# Nanobody mutations against C-type mannose receptor 2-like

The target was C-type mannose receptor 2-like from Plakobranchus ocellatus, possibly a single domain of it.

Target sequence: METCVRAFSEMRLTKSWHKARDYCQRKKGDLVVIRDSNMTNFTTRLLGNLFNSSFWIGLHNTGILTEDDNRWRWLDENEKALYTHWAEGYPKNVTDYGSEPEQCAWVWNENVSDAYWLSSDCNVKLMYICEKSICKH

Starting nanobody, numbered sequentially along the chain: QVQLVESGGGLVQAGGSLRLSCVVSGSTSSLNEMGWYRQAPGKQRELVAAIVNNVVTEYVDSVKGRFTISKDNAKKTVYLQMNSLKPEDTADYFCNLRNLRKGSEEVWGQGTQVTVSS

The two are predicted to dock like this:
């Protein structure tokens, strides 16, 4: 019987969101996707030794105006972000900065508490979390 | 109780530079956003620059490439380096701190005036 597990790696060399994603994809994975509170708890524990650190996750917003208030998507598959863990006042409205519509999400890990999500310009260089599926027969 | 005190404003000729400082006193959560806002006479206060966790920065388009926000944790001070100043940058500049945990308060400084003459 084939079994698969999700493997996660914190990458400490900083990159923009798109370059971080390219790196994860070259390693046969992608940026991490966080779909529920169990994954939020896991990422908090994963990052617990990297206090006050910031990591890109696989969530982004291209800024295309629609009637749909939820414009945040995981990766390229148009998977809407139904579960979120935003810090207070986030995600920010892209029009507040008057420029590039694309925003990307990252996690902030305070010492022993929660890993809250924040949004920023995708060109900011941050550490990142890669995820891939490892399967055995 | 948290207090913010700005300094470094003044009169400068167009093309000149100024460095604003904002000293933080009191205790606050490390999960915060600090920023600089400005308000010209008769206008609404607008965001200029923000910084989170000392490295993630955001800027309004009109100042990109000219202004730099930074933070010195040891001095509990946030800076705004303003280069290539224009008369349109004339305003009162305010430091802001916003705690990013739910139910948290926002703190403002008293402001420092920047006047850019042509």
């Amino acid at each position: 019987m084939e079994t698969c597990v999700r493997a996660f790696s914190e990458m400490r060399l900083t990159k923009s969101w798109h370059k971080a994603r390219d790196y994860c994809q070259r390693k046969k994975g992608d940026l991490v996707v966080i779909r529920d509170s169990n994954m939020t708890n896991f990422t908090t524990r994963l990052l617990g030794n990297l206090f006050n650190s910031s990591f890109w996750i696989g969530l982004h917003n291209t800024g295309i105006l629609t009637e749909d208030d939820n414009r945040w998507r995981w990766l390229d598959e148009n998977e809407k972000a139904l579960y979120t863990h935003w810090a207070e006042g986030y995600p920010k409205n892209v029009t507040d900065y008057g420029s590039e519509p694309e925003q990307c999400a990252w996690v902030w890990n305070e010492n022993v508490s929660d890993a809250y999500w924040l949004s920023s310009d995708c060109n900011v260089k941050l550490m990142y979390i890669c995820e891939k599926s490892i399967c055995k027969h | 109780q948290v207090q913010l005190v700005e300094s470094g404003g003044g009169l400068v000729q167009a093309g000149g530079s100024l460095r604003l400082s904002c000293v933080v006193s009191g205790s606050t959560s490390s999960l915060n956003e600090m920023g600089w806002y400005r308000q010209a006479p008769g206008k609404q206060r607008e965001l200029v620059a923000a910084i989170v966790n000392n490295v993630v920065t955001e800027y309004v388009d009109s100042v990109k490439g000219r202004f730099t926000i930074s933070k010195d944790n040891a001095k509990k001070t946030v800076y705004l380096q303003m280069n290539s100043l224009k008369p349109e940058d004339t305003a009162d500049y305010f430091c802001n701190l916003r705690n990013l945990r739910k139910g948290s308060e926002e703190v403002w400084g008293q402001g420092t005036q920047v006047t850019v003459s042509s």

All structures and binding outcomes here were computed, not measured.

## 1. V52I

The V52I mutant was predicted to keep the affinity of the parent sequence, meaning the best design so far. In the binder's CDR2, V52 lay against the target's W106 and L118, and isoleucine did the same. The extra carbon apparently fitted without adding anything useful, and valine was retained.

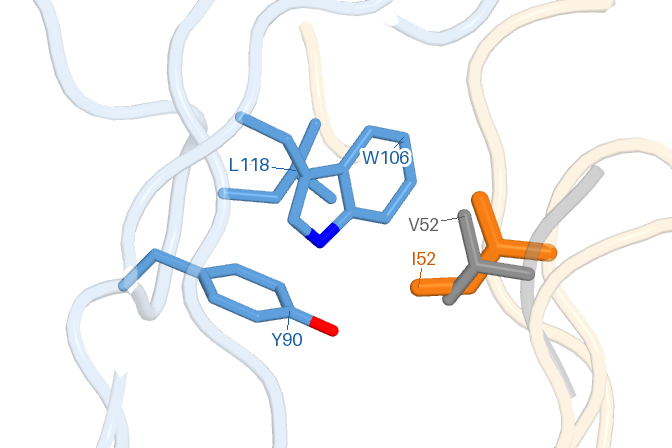
V52I beside target Y90, W106 and L118, with the old side chain in gray, the new one in orange and target residues in blue. The close-ups each come from a single predicted structure, whose polar contacts are dashed; some don't hold up in repeat predictions, and the text doesn't count them.

## 2. L31M/R98L

The predicted affinity of L31M/R98L came out far behind that of the parent sequence. The binder's L31, in CDR1, had rested on target W108 and Y116, while its R98, in CDR3, sat near the similarly charged target K92. Removing that repulsion might have been expected to help, but the mutant could not be placed reliably on the target. Neither mutation could be blamed individually, and both were dropped.

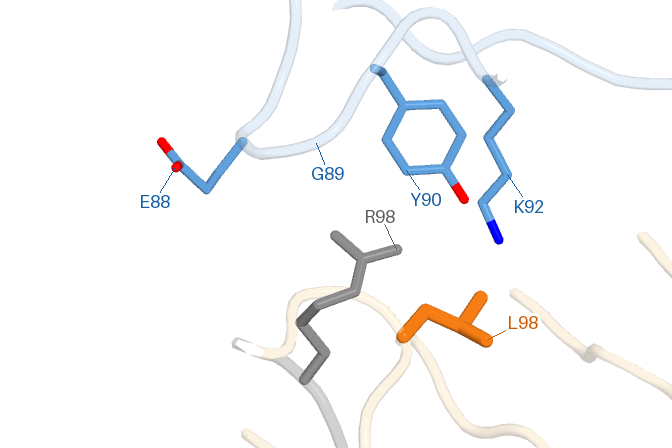
R98L near target E88, G89, Y90 and K92, with the mutant laid onto the earlier design's pose.

## 3. S29P/L31E

Predicted binding verdict for S29P/L31E in the binder: steady. In CDR1, S29 had only grazed target E110, and proline made no lasting contact. Glutamate at binder position 31 still lay against target W108 but exchanged Y116 for E110. The binder's R101 lost its salt bridge to target E110 and gained a hydrogen bond to the backbone of D114. These shifts may have balanced out, and the parent sequence stood.

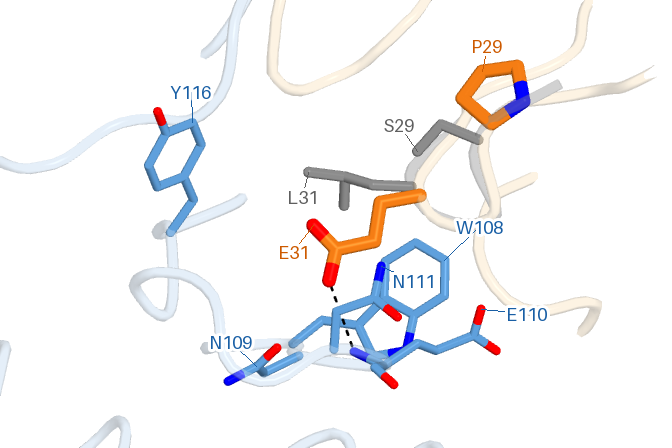
S29P/L31E beside target W108, N109, E110, N111 and Y116.

## 4. G103Q

The G103Q mutant was expected to bind about as well as the parent sequence. This CDR3 glycine only brushed target E88, and glutamine found no consistent partner. The position seemed to contribute little to the interface, so glycine stayed.

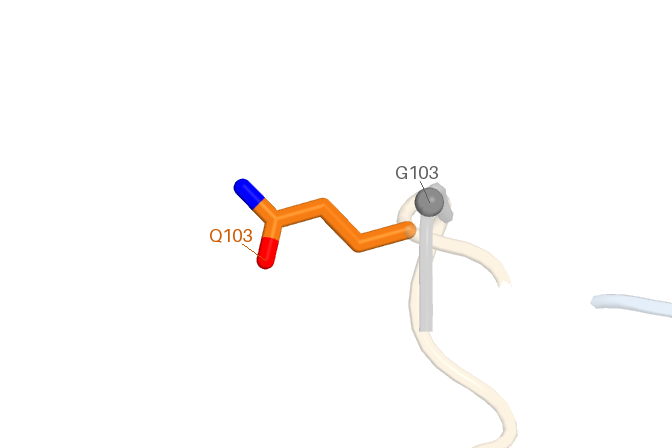
G103Q, with no target residue close enough to be drawn.

## 5. N53W/R101T

Set against the parent sequence, N53W/R101T fell far behind in modelled affinity. The binder's N53, in CDR2, had hydrogen-bonded to target S54 and leaned on W108. Its R101, in CDR3, had formed a salt bridge with target E110 and a hydrogen bond with S113. The mutant had no dependable docked structure. Crowding by tryptophan, loss of the positive charge or both could have been responsible, and the pair was discarded.

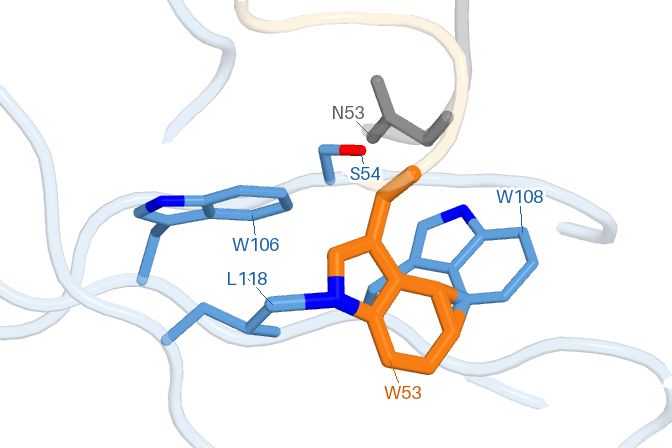
N53W among target S54, W106, W108 and L118.

## 6. S30K/E58R

For S30K/E58R, the computed verdict was improved binding. In the binder's CDR2, E58 had simply rested on target Y97. Arginine kept that contact, lay against target Y90, K92 and E102, formed a salt bridge with E102, and hydrogen-bonded to Y90 and the backbone of S119. In CDR1, K30 packed against target E110 where serine had made a hydrogen bond. The binder's R101 also gained a salt bridge to target D114.

Added positive charge plausibly suited these acidic surroundings, although the two mutations were not tested separately. This mutant became the parent sequence.

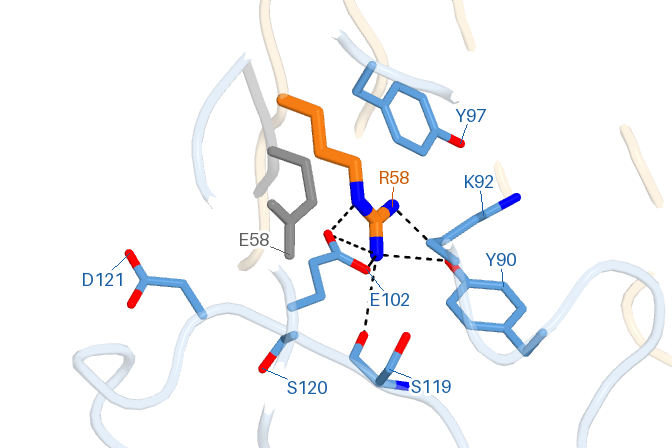
E58R among target Y90, K92, Y97, E102, S119, S120 and D121.

## 7. E33T/N53G

The E33T/N53G mutant was predicted to lose affinity. The binder's E33, in CDR1, had hydrogen-bonded to target Y90 and Y97 and paired with K92, whereas threonine hardly reached Y90. Glycine at binder position 53 gave up the hydrogen bond to target S54 and the packing on W106, and only skimmed W108. The binder's R58 also lost its hold on target Y90. Either shortened side chain could have explained the decline, and neither was kept.

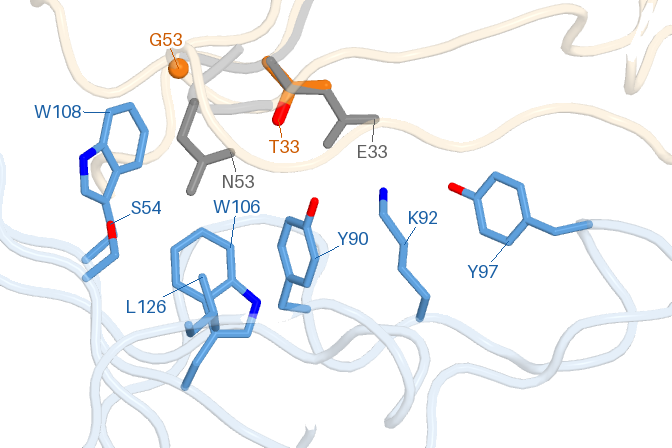
E33T/N53G near target S54, Y90, K92, Y97, W106, W108 and L126.

## 8. N53V

The predicted affinity of N53V came out ahead of the parent sequence. Valine gave up the hydrogen bond to target S54 but kept W106 and W108 and also reached L118. Around it, the binder's V52 moved from those tryptophans to target L118, V55 settled on target W106, and K30 gained a salt bridge to target E110.

A compact nonpolar side chain probably matched this hydrophobic patch better than an amide did. The mutation was carried forward, so the parent sequence now held S30K/N53V/E58R.

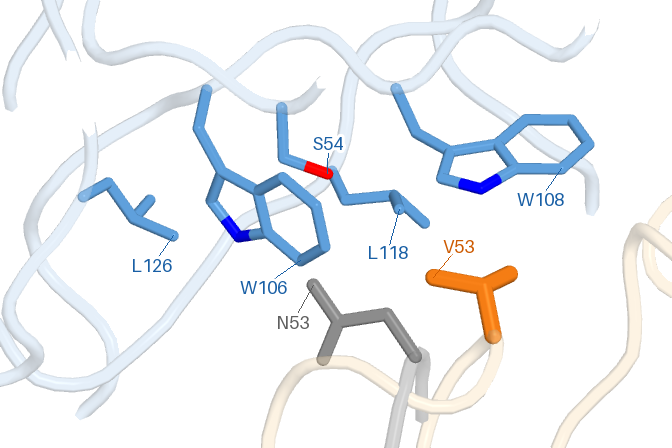
N53V against target S54, W106, W108, L118 and L126.

## 9. V55A

Predicted binding verdict for V55A in the binder: worsened. This CDR2 valine had touched target S54 and W106, and alanine kept only W106. The binder's V52 shifted onto that tryptophan, and both V52 and V53 lost target L118. The smaller side chain seemed to loosen the fit of the whole loop, and valine was retained.

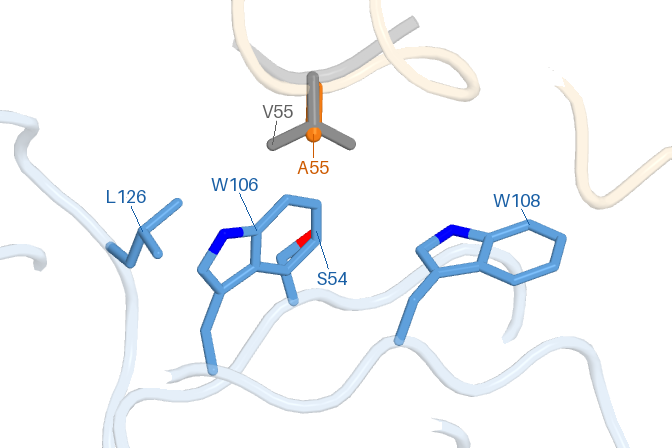
V55A near target S54, W106, W108 and L126.

## 10. S104D

The S104D mutant was expected to match the affinity of the parent sequence. The CDR3 serine had rested against target E88, and aspartate put a negative charge close to that glutamate. Elsewhere, the binder's D61 picked up a contact with target G98. The contacts did not make clear why the like charges were tolerated. The mutation was not adopted.

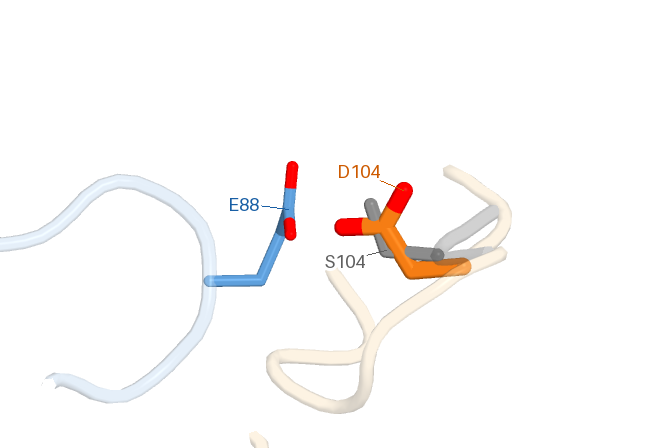
S104D beside target E88.

## 11. V52M

In modelled affinity, V52M trailed the parent sequence. The binder's V52 had sat on target L118, but methionine lay against Y90 instead. Since isoleucine had kept L118 and been tolerated in an earlier background, the position appeared to prefer a short, branched side chain to a long, flexible one. Valine stayed.

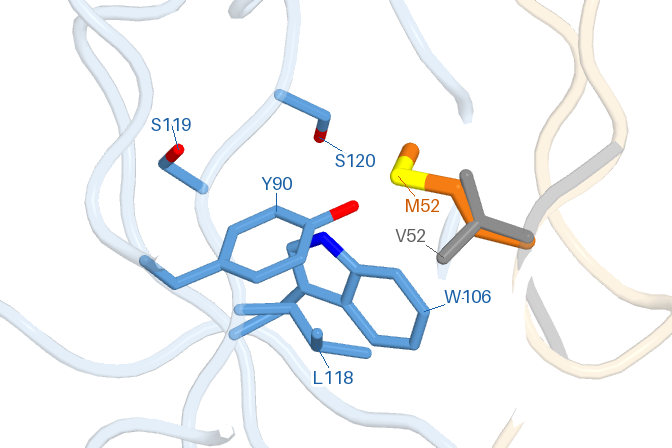
V52M near target Y90, W106, L118, S119 and S120.

## 12. L31F/E33Y

For L31F/E33Y, the computed verdict was much weaker binding. The binder's L31 had nestled against target A87, W108 and Y116, while phenylalanine held no stable contact. Tyrosine at binder position 33 lost the hydrogen bond to target Y90 and the salt bridge to K92, remaining only marginally in touch with Y90. The binder's K30 also came away from target E110. The aromatic rings may have been too bulky for CDR1 to seat, though their separate effects were unknown. Both were rejected.

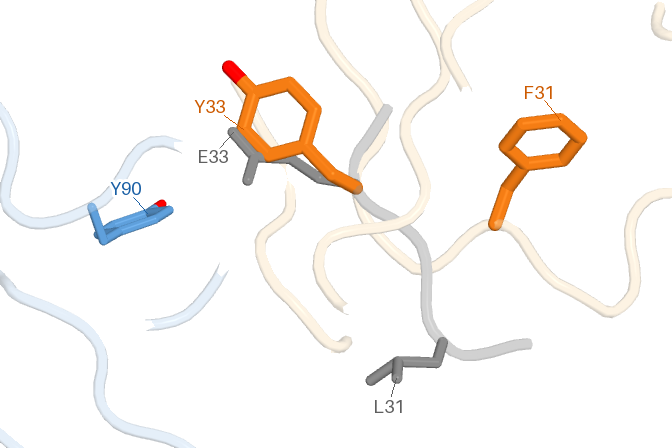
L31F/E33Y near target Y90, with the old binder laid onto the new pose.

## 13. E33I/R58E

The E33I/R58E mutant was predicted to bind more weakly than the parent sequence. Isoleucine at binder position 33 could not pair with target K92 and scarcely met Y90. The restored glutamate at binder position 58 did form a salt bridge with K92, but it lost arginine's contacts with target Y90, Y97 and E102. Replacing a repulsion with an attraction at K92 apparently did not offset the combined losses, and the parent sequence was unchanged.

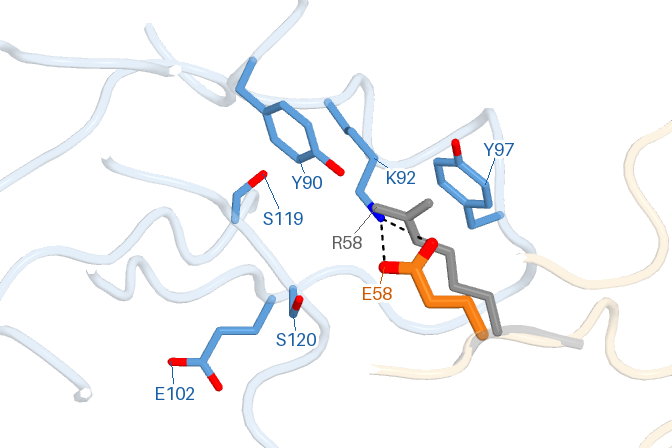
R58E among target Y90, K92, Y97, E102, S119 and S120.

## 14. L31N

The predicted affinity of L31N came out behind that of the parent sequence. Where leucine had packed against target A87, W108 and Y116, asparagine made only glancing contact with W108, E110 and Y116. The binder's L100 gained target A87 and L118, but its V52 and V53 lost L118, and K30 lost its salt bridge.

Polarity alone seemed an incomplete explanation, because glutamate had been tolerated here alongside S29P. That longer side chain had still packed on target W108, which may be what mattered. Leucine was kept.

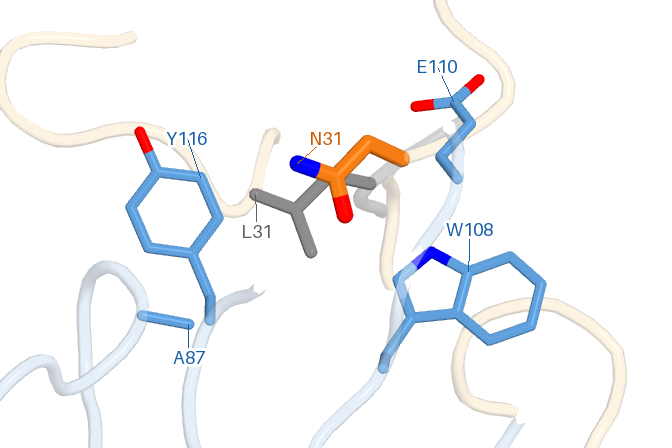
L31N beside target A87, W108, E110 and Y116.

## 15. R101G

Predicted binding verdict for R101G in the binder: worsened. This CDR3 arginine had formed a salt bridge with target D114 and a hydrogen bond with Y116. Glycine could make neither and only brushed target E88, while the binder's V53 slipped off target L118. The long, charged side chain probably helped to anchor the loop, and it was retained.

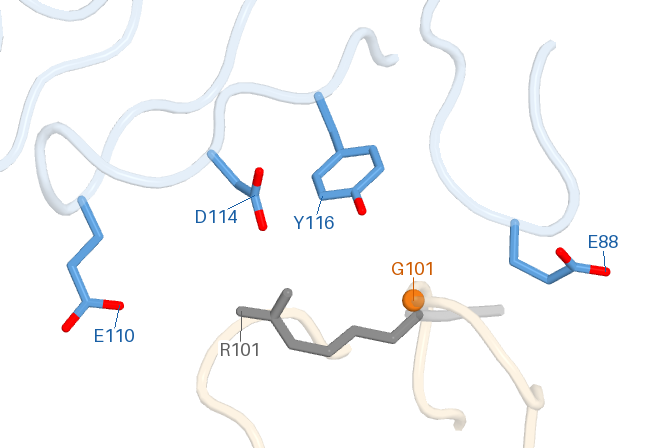
R101G near target E88, E110, D114 and Y116.

## 16. K30R

The K30R mutant was expected to hold the affinity of the parent sequence. Like lysine, arginine in this CDR1 position lay against target W108 and E110, although it did not form the salt bridge with E110. That bridge therefore seemed dispensable when the packing and charge were preserved. Lysine stayed.

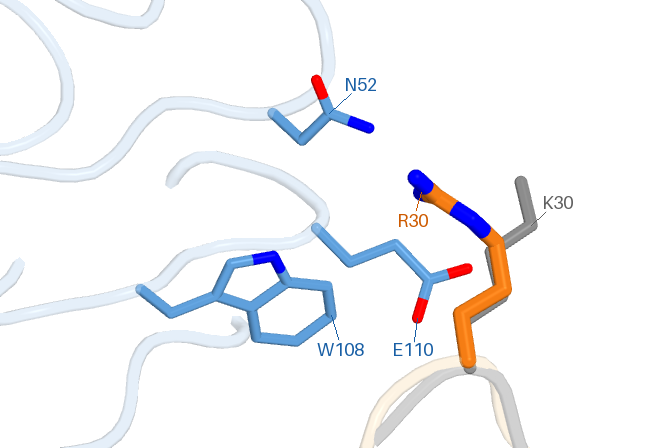
K30R near target N52, W108 and E110.

## The best design and what the target favored

The best design was S30K/N53V/E58R. It had a confidently modelled interface and was predicted to bind far better than the starting nanobody.

Final sequence: QVQLVESGGGLVQAGGSLRLSCVVSGSTSKLNEMGWYRQAPGKQRELVAAIVVNVVTRYVDSVKGRFTISKDNAKKTVYLQMNSLKPEDTADYFCNLRNLRKGSEEVWGQGTQVTVSS

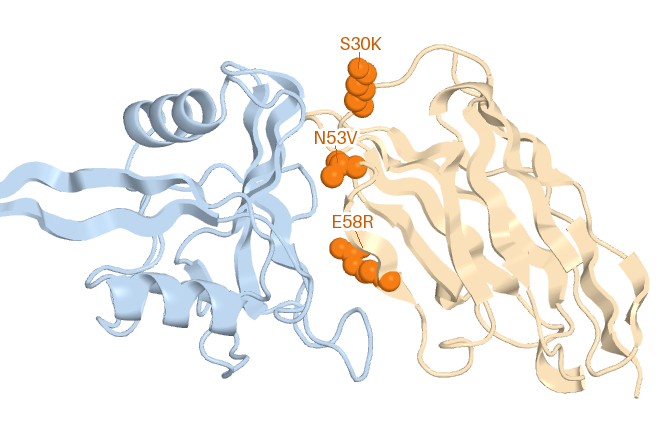
The final complex, with the target in pale blue, the binder in pale orange and the side chains that differ from the start as orange spheres.

The predictions favored compact, branched, nonpolar side chains over the target's W106, W108 and L118. The binder's V52, V53, V55 and V56 covered this patch, with N53V the only mutation to bring a predicted gain by itself. Next to them, the binder's L31 lay on target A87, W108 and Y116.

Around that patch, the models favored long, positively charged binder residues facing target acids: lysine or arginine at position 30 by E110, R58 by E102 and R101 by D114. Target K92 and Y90 were met by the binder's E33. Every mutant that replaced this glutamate fared worse, though each carried a second mutation. The binder's L47 on target Y97 and the backbone hydrogen bond from its L100 to target E88 also supported the modelled interface but were never varied.

The predictions argued against asparagine at binder position 31, methionine at 52, alanine at 55 and glycine at 101. Large aromatics at 31, 33 and 53, and the L31M/R98L pair, also looked best avoided, on the less specific evidence of double mutants. Peripheral positions 29, 103 and 104 accepted the changes tried, with no predicted benefit.